The target is an ACT domain-containing protein from Oscillibacter sp.

Target sequence: MVQPFNNMRSGRIITFYSLLKDKPGVLSTVLSLFAASGANILTINQSIPTNGCAAVTISAETSDMTVALDEMVERIISEREIIKFEILAG

Starting nanobody, numbered sequentially rather than by an antibody scheme: EVQLVESGGGLVQTGDSLRLSCAASGSILSTNPVAWFRQAPGKQRELVARVFSSGGIEYADFAKVRFTISRDTAKQTVYLQMSSLRPEDTAVYYCAVILRGWKYWGQGTQVTVSS

All structures and binding effects described here are computed, not measured.

The first design makes two substitutions in the nanobody, F52→M and I98→Y. F52, in CDR2, rests against E71, E74 and R75 on a target helix, while I98, in CDR3, touches the target's I77. The pair is predicted to be deleterious. The variant has no reliable bound structure, so there are no new contacts to explain why.

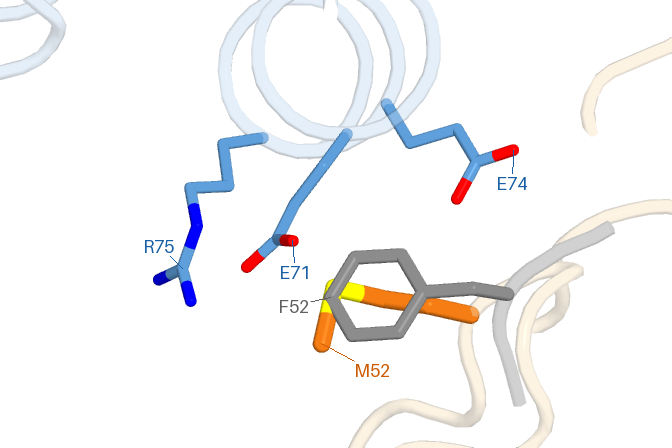
F52→M beside target E71, E74 and R75, with the old side chain in gray, the new one in orange and target residues in blue. In every panel, a dashed line is a polar contact in that particular model; only those that persist from model to model count as bonds in the text.

Next come P33→E, F52→L and G101→E. P33, in CDR1, touches target E74, and G101, in CDR3, forms a backbone-to-backbone hydrogen bond with F85 on a target strand. This design is predicted to bind much more weakly, and its placement is uncertain. Repulsion may contribute, since the new glutamates would lie near the target's E74 and E86.

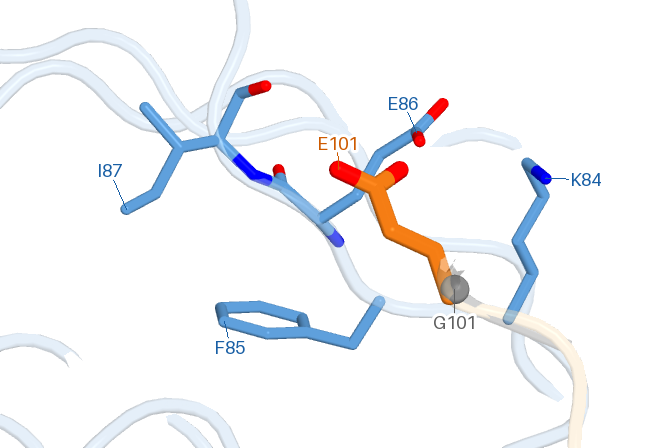
G101→E, overlaid on the parent's pose, near target K84, F85, E86 and I87.

Another design combines F52→Y and G101→M with S53→R. The original serine hydrogen-bonds to target E74 through both its backbone and its side chain. The result is computed to be strongly unfavorable, with no dependable binding mode. Arginine complements glutamate in charge, but may be too long to reproduce the serine's close bonds.

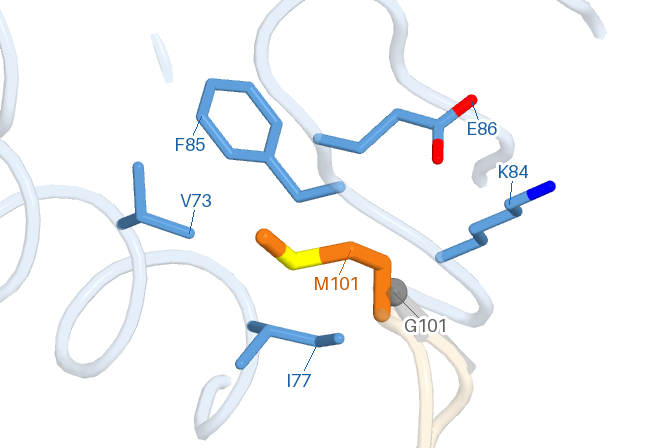
G101→M with target V73, I77 and K84 through E86.

R50→Y, F52→Y and G101→R follow. R50, in CDR2, hydrogen-bonds to target S78 and lies against target R75, putting two positive charges close together. Weaker binding is predicted. Although tyrosine removes that charge pairing, the complex is too uncertain to show what any one substitution does.

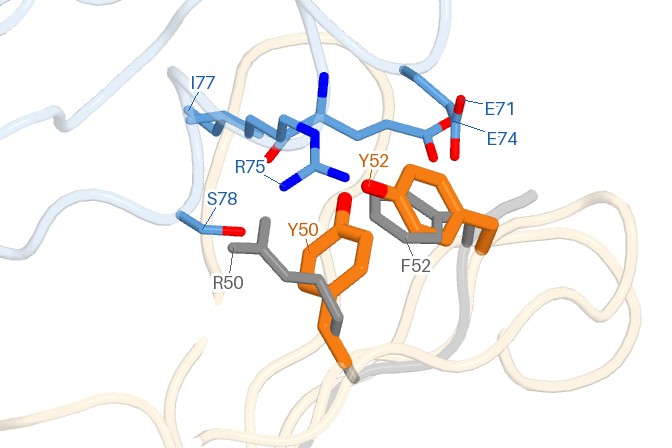
F52→Y and R50→Y, overlaid on the parent's pose, along the target helix from E71 to S78.

With F52→L, S53→R and G101→L, the nanobody changes two residues that meet target E74 and the glycine paired with target F85. These substitutions are predicted to be highly deleterious. No convincing pose emerges, though losing the serine hydroxyl is again a possible cause.

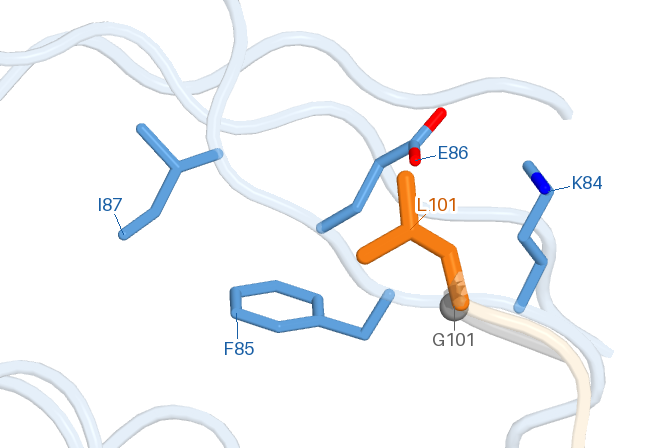
G101→L, overlaid on the parent's pose, next to target K84 through I87.

P33→R and S53→I both replace residues that contact target E74. Binding is predicted to be far weaker, and the model cannot place the nanobody with confidence. Isoleucine has no side-chain hydrogen bond to offer the glutamate, and a nearby arginine apparently does not compensate.

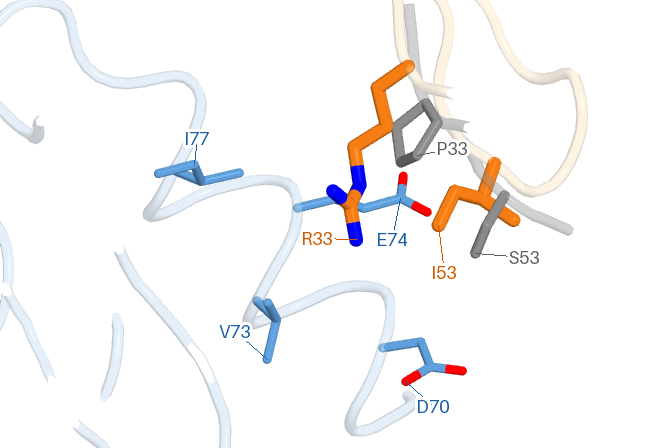
P33→R and S53→I near target D70, V73, E74 and I77.

The next design pairs R50→D with F52→Y, at two positions that lie against target R75. It is computed to be unfavorable. Aspartate could in principle attract the arginine, but no well-defined complex supports that idea.

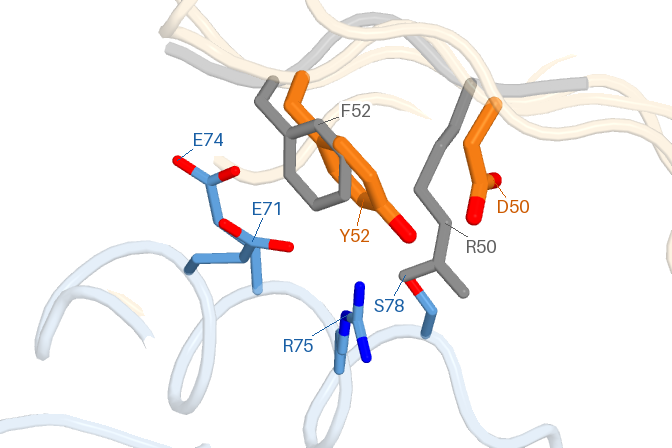
F52→Y and R50→D facing target E71, E74, R75 and S78.

R50→Y returns, now with S53→V and I98→L. The old residues touch the target helix at R75 and S78, at E74, and at I77, respectively. The predicted effect is strongly deleterious, and the binding mode is unresolved. Valine, like isoleucine, puts a branched hydrocarbon where a hydroxyl met an acid, which may be part of the cost.

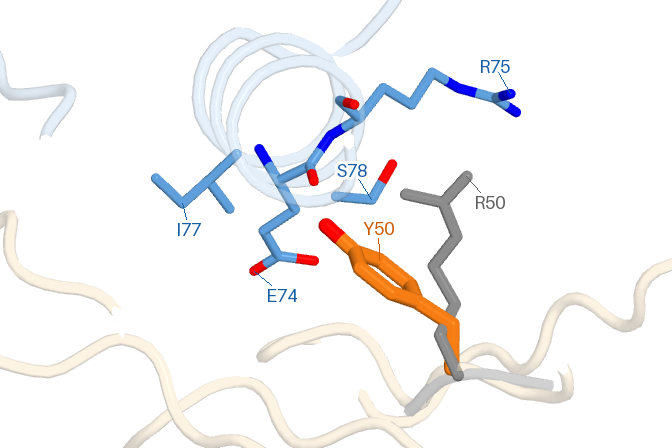
R50→Y beside target E74, R75, I77 and S78.

F52→Q and E58→W change the phenylalanine lying on the helix and a CDR2 glutamate that forms a salt bridge with target R75. This design is predicted to bind more weakly. There is no trustworthy pose to inspect, but tryptophan cannot keep the salt bridge, and glutamine offers less nonpolar surface than phenylalanine.

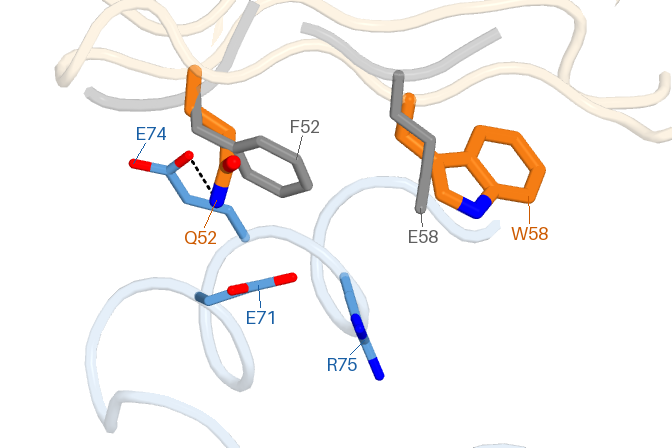
F52→Q and E58→W near target E71, E74 and R75.

S53→N and G101→S are then combined with K103→Q. K103, in CDR3, touches target I77 and hydrogen-bonds to the backbone of I77, S78, E79 and I82, where the helix gives way to a loop. The combination is computed to be very unfavorable and yields no clear pose. A lysine's positive charge suits the exposed carbonyls at the end of a helix, and neutral glutamine may be a poor stand-in.

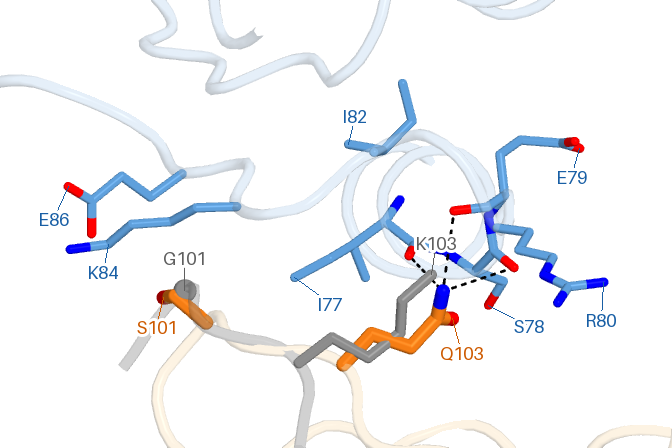
K103→Q and G101→S with target I77 through R80, I82, K84 and E86.

F52→M, S53→Q and G101→L again alter contacts with the helix around target E74 and with target F85. Much weaker binding is predicted, without a settled structure. Every design that replaces S53 has fared very poorly, even with polar replacements. This suggests that the serine's small size matters along with its hydroxyl, though it is never changed alone.

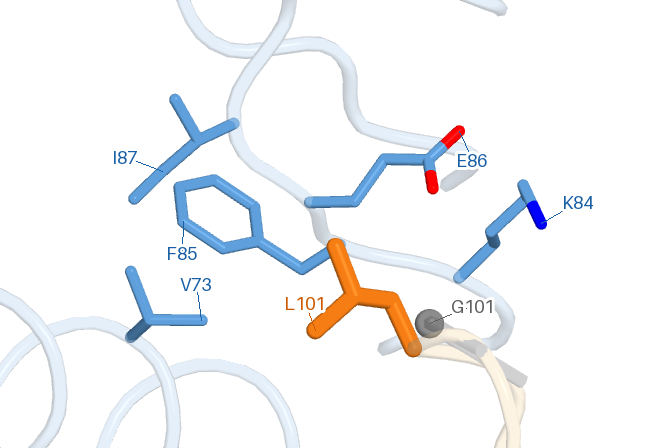
G101→L, overlaid on the parent's pose, near target V73 and K84 through I87.

The following design carries R50→K, I98→Y and G101→W, replacing residues that contact target R75 and S78, I77, and F85, respectively. It is predicted to be beneficial and becomes the parent sequence. W101 keeps the backbone bond to F85 and lies along the target strand from K84 to I87. Y98 touches target V73 as well as I77 and hydrogen-bonds to the F85 backbone. K50 touches S78 without hydrogen-bonding to it and remains near the like charge of R75.

Elsewhere, framework residues F37 and R45 gain contacts with target R80, while the nanobody's F37, F52 and R100 lose theirs with S78, E71 and K84, respectively. The broad tryptophan ring may cover the strand in a way that earlier replacements at 101 could not. I98→Y also appeared in the first design, so its value may depend on its partners.

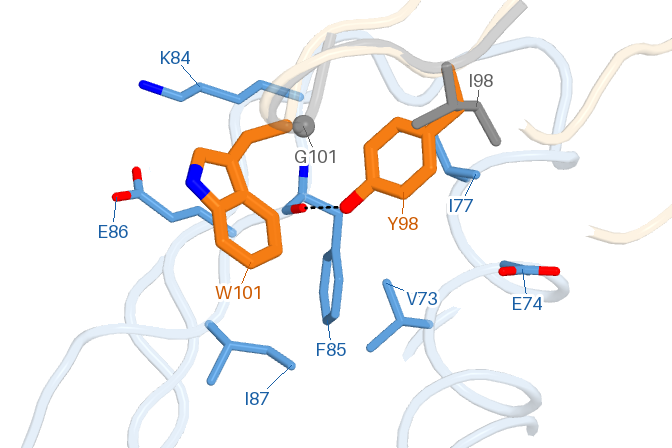
G101→W and I98→Y against target V73, E74, I77 and K84 through I87.

On this parent, P33→F and K50→Y replace the proline touching target E74 and the lysine next to target R75 and S78. The design is predicted to bind much more tightly, and both substitutions are carried forward. F33 spans E74, I77 and S78 on the helix, and Y50 retains contact with S78 without the positive charge. The nanobody's F52 regains target E71, and Y98 now reaches E74. Fuller coverage of the helix and relief of repulsion are both plausible reasons. Since Y50 featured in two weaker designs, it is evidently not sufficient in every setting.

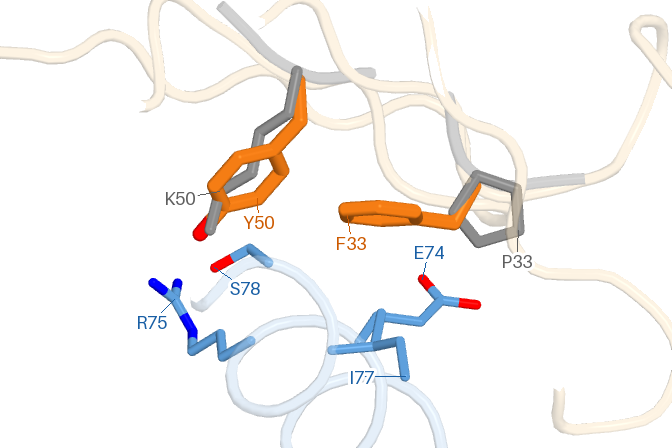
P33→F and K50→Y along target E74, R75, I77 and S78.

T31→N, F52→M and L99→Y come next. F52 lies on target E71, E74 and R75, whereas neither T31 in CDR1 nor L99 in CDR3 has a lasting contact with the target. The set is computed to be favorable, making it the new parent sequence. M52 keeps E71 and R75 but loses E74, and N31 and Y99 still make no steady contact. The contacts do not explain the gain, and F52→M was part of weaker designs on the original background.

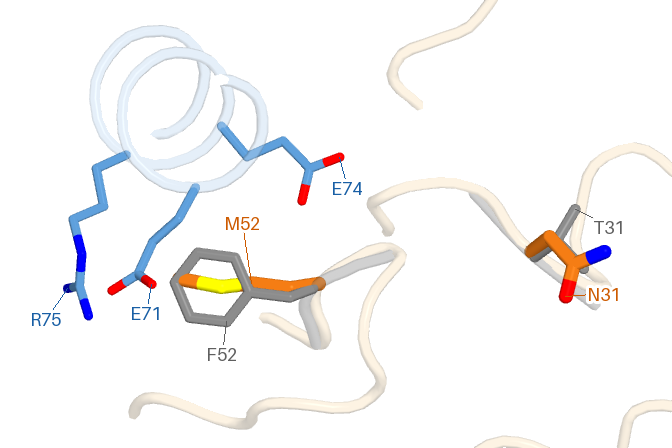
F52→M and T31→N, with target E71, E74 and R75.

W101→G, W102→R and K103→Q rewrite a stretch of CDR3. W101 covers target K84 through I87, W102 sits against target L19, I83 and K84, and K103 bonds to the target backbone at I77, E79, I82 and I83. The change is predicted to be severely deleterious, leaving no reliable pose. It probably removes too much at once: two large rings and the charge at the helix end.

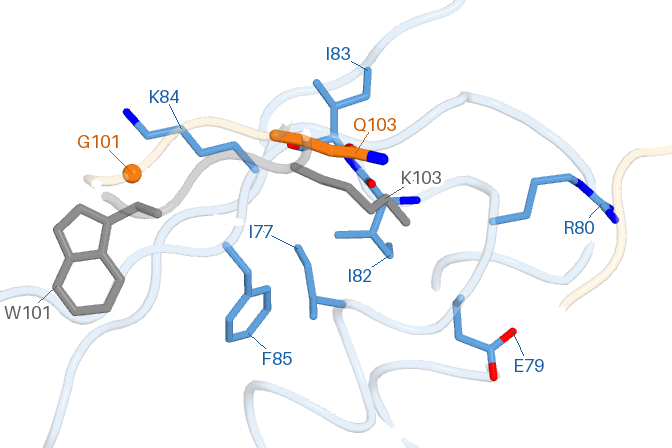
K103→Q and W101→G, overlaid on the parent's pose, near target I77, E79, R80 and I82 through F85.

Y98→L, Y99→L and W101→G replace three CDR3 aromatics. Y98 touches target V73, E74 and I77 and bonds to the F85 backbone, Y99 has no steady contact, and W101 lies on the strand. This design is predicted to bind far more weakly. L98 reaches only I77, L99 makes no steady contact, and G101 keeps just the backbone bond to F85. The lost packing and hydrogen bond suggest that the rings at 98 and 101 matter, although their shares cannot be separated.

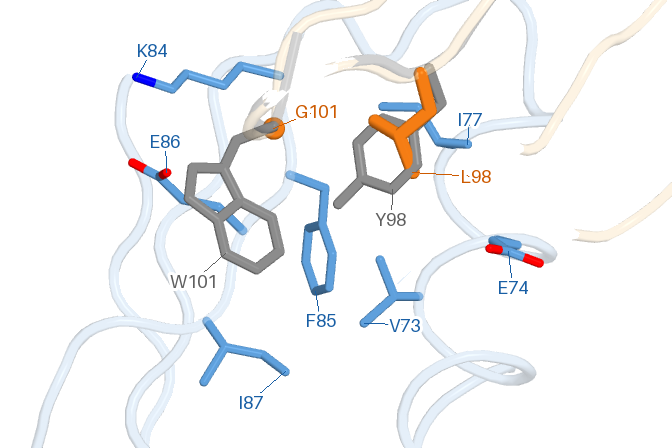
W101→G and Y98→L beside target V73, E74, I77 and K84 through I87.

The best design overall carries T31→N, P33→F, R50→Y, F52→M, I98→Y, L99→Y and G101→W. It is predicted to bind much more tightly than the starting nanobody, with a confidently modelled interface.

Final sequence: EVQLVESGGGLVQTGDSLRLSCAASGSILSNNFVAWFRQAPGKQRELVAYVMSSGGIEYADFAKVRFTISRDTAKQTVYLQMSSLRPEDTAVYYCAVYYRWWKYWGQGTQVTVSS

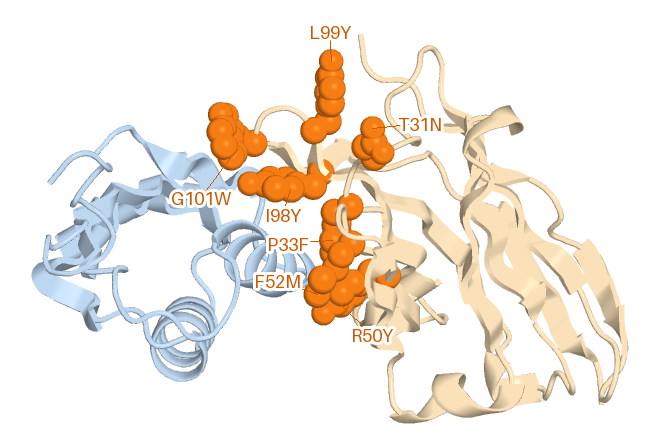
The whole final complex, with the target in pale blue, the nanobody in pale orange and side chains that differ from the start as orange spheres.

For this target, the predictions favor aromatic side chains spread over the helix and its neighboring strand. On the nanobody, F33 and Y98 together cover target V73, E74, I77 and S78, with an uncharged Y50 beside them and M52 against E71 and R75. W101 lies along target K84 through I87, and W102 meets L19, I83 and K84.

The favored designs also keep their polar anchors: a small S53 bonded to target E74, an acidic E58 paired with R75, a positive K103 at the helix end, and a backbone bond from position 101 to F85. Framework residues F37, Q44 and R45 gather around target R80.

The predictions argue against replacing S53, E58 or K103, stripping the CDR3 rings that touch the target, or putting charges at positions 33 and 101. All of these lessons come from combined substitutions, so they are best read as preferences for groups of residues that work together.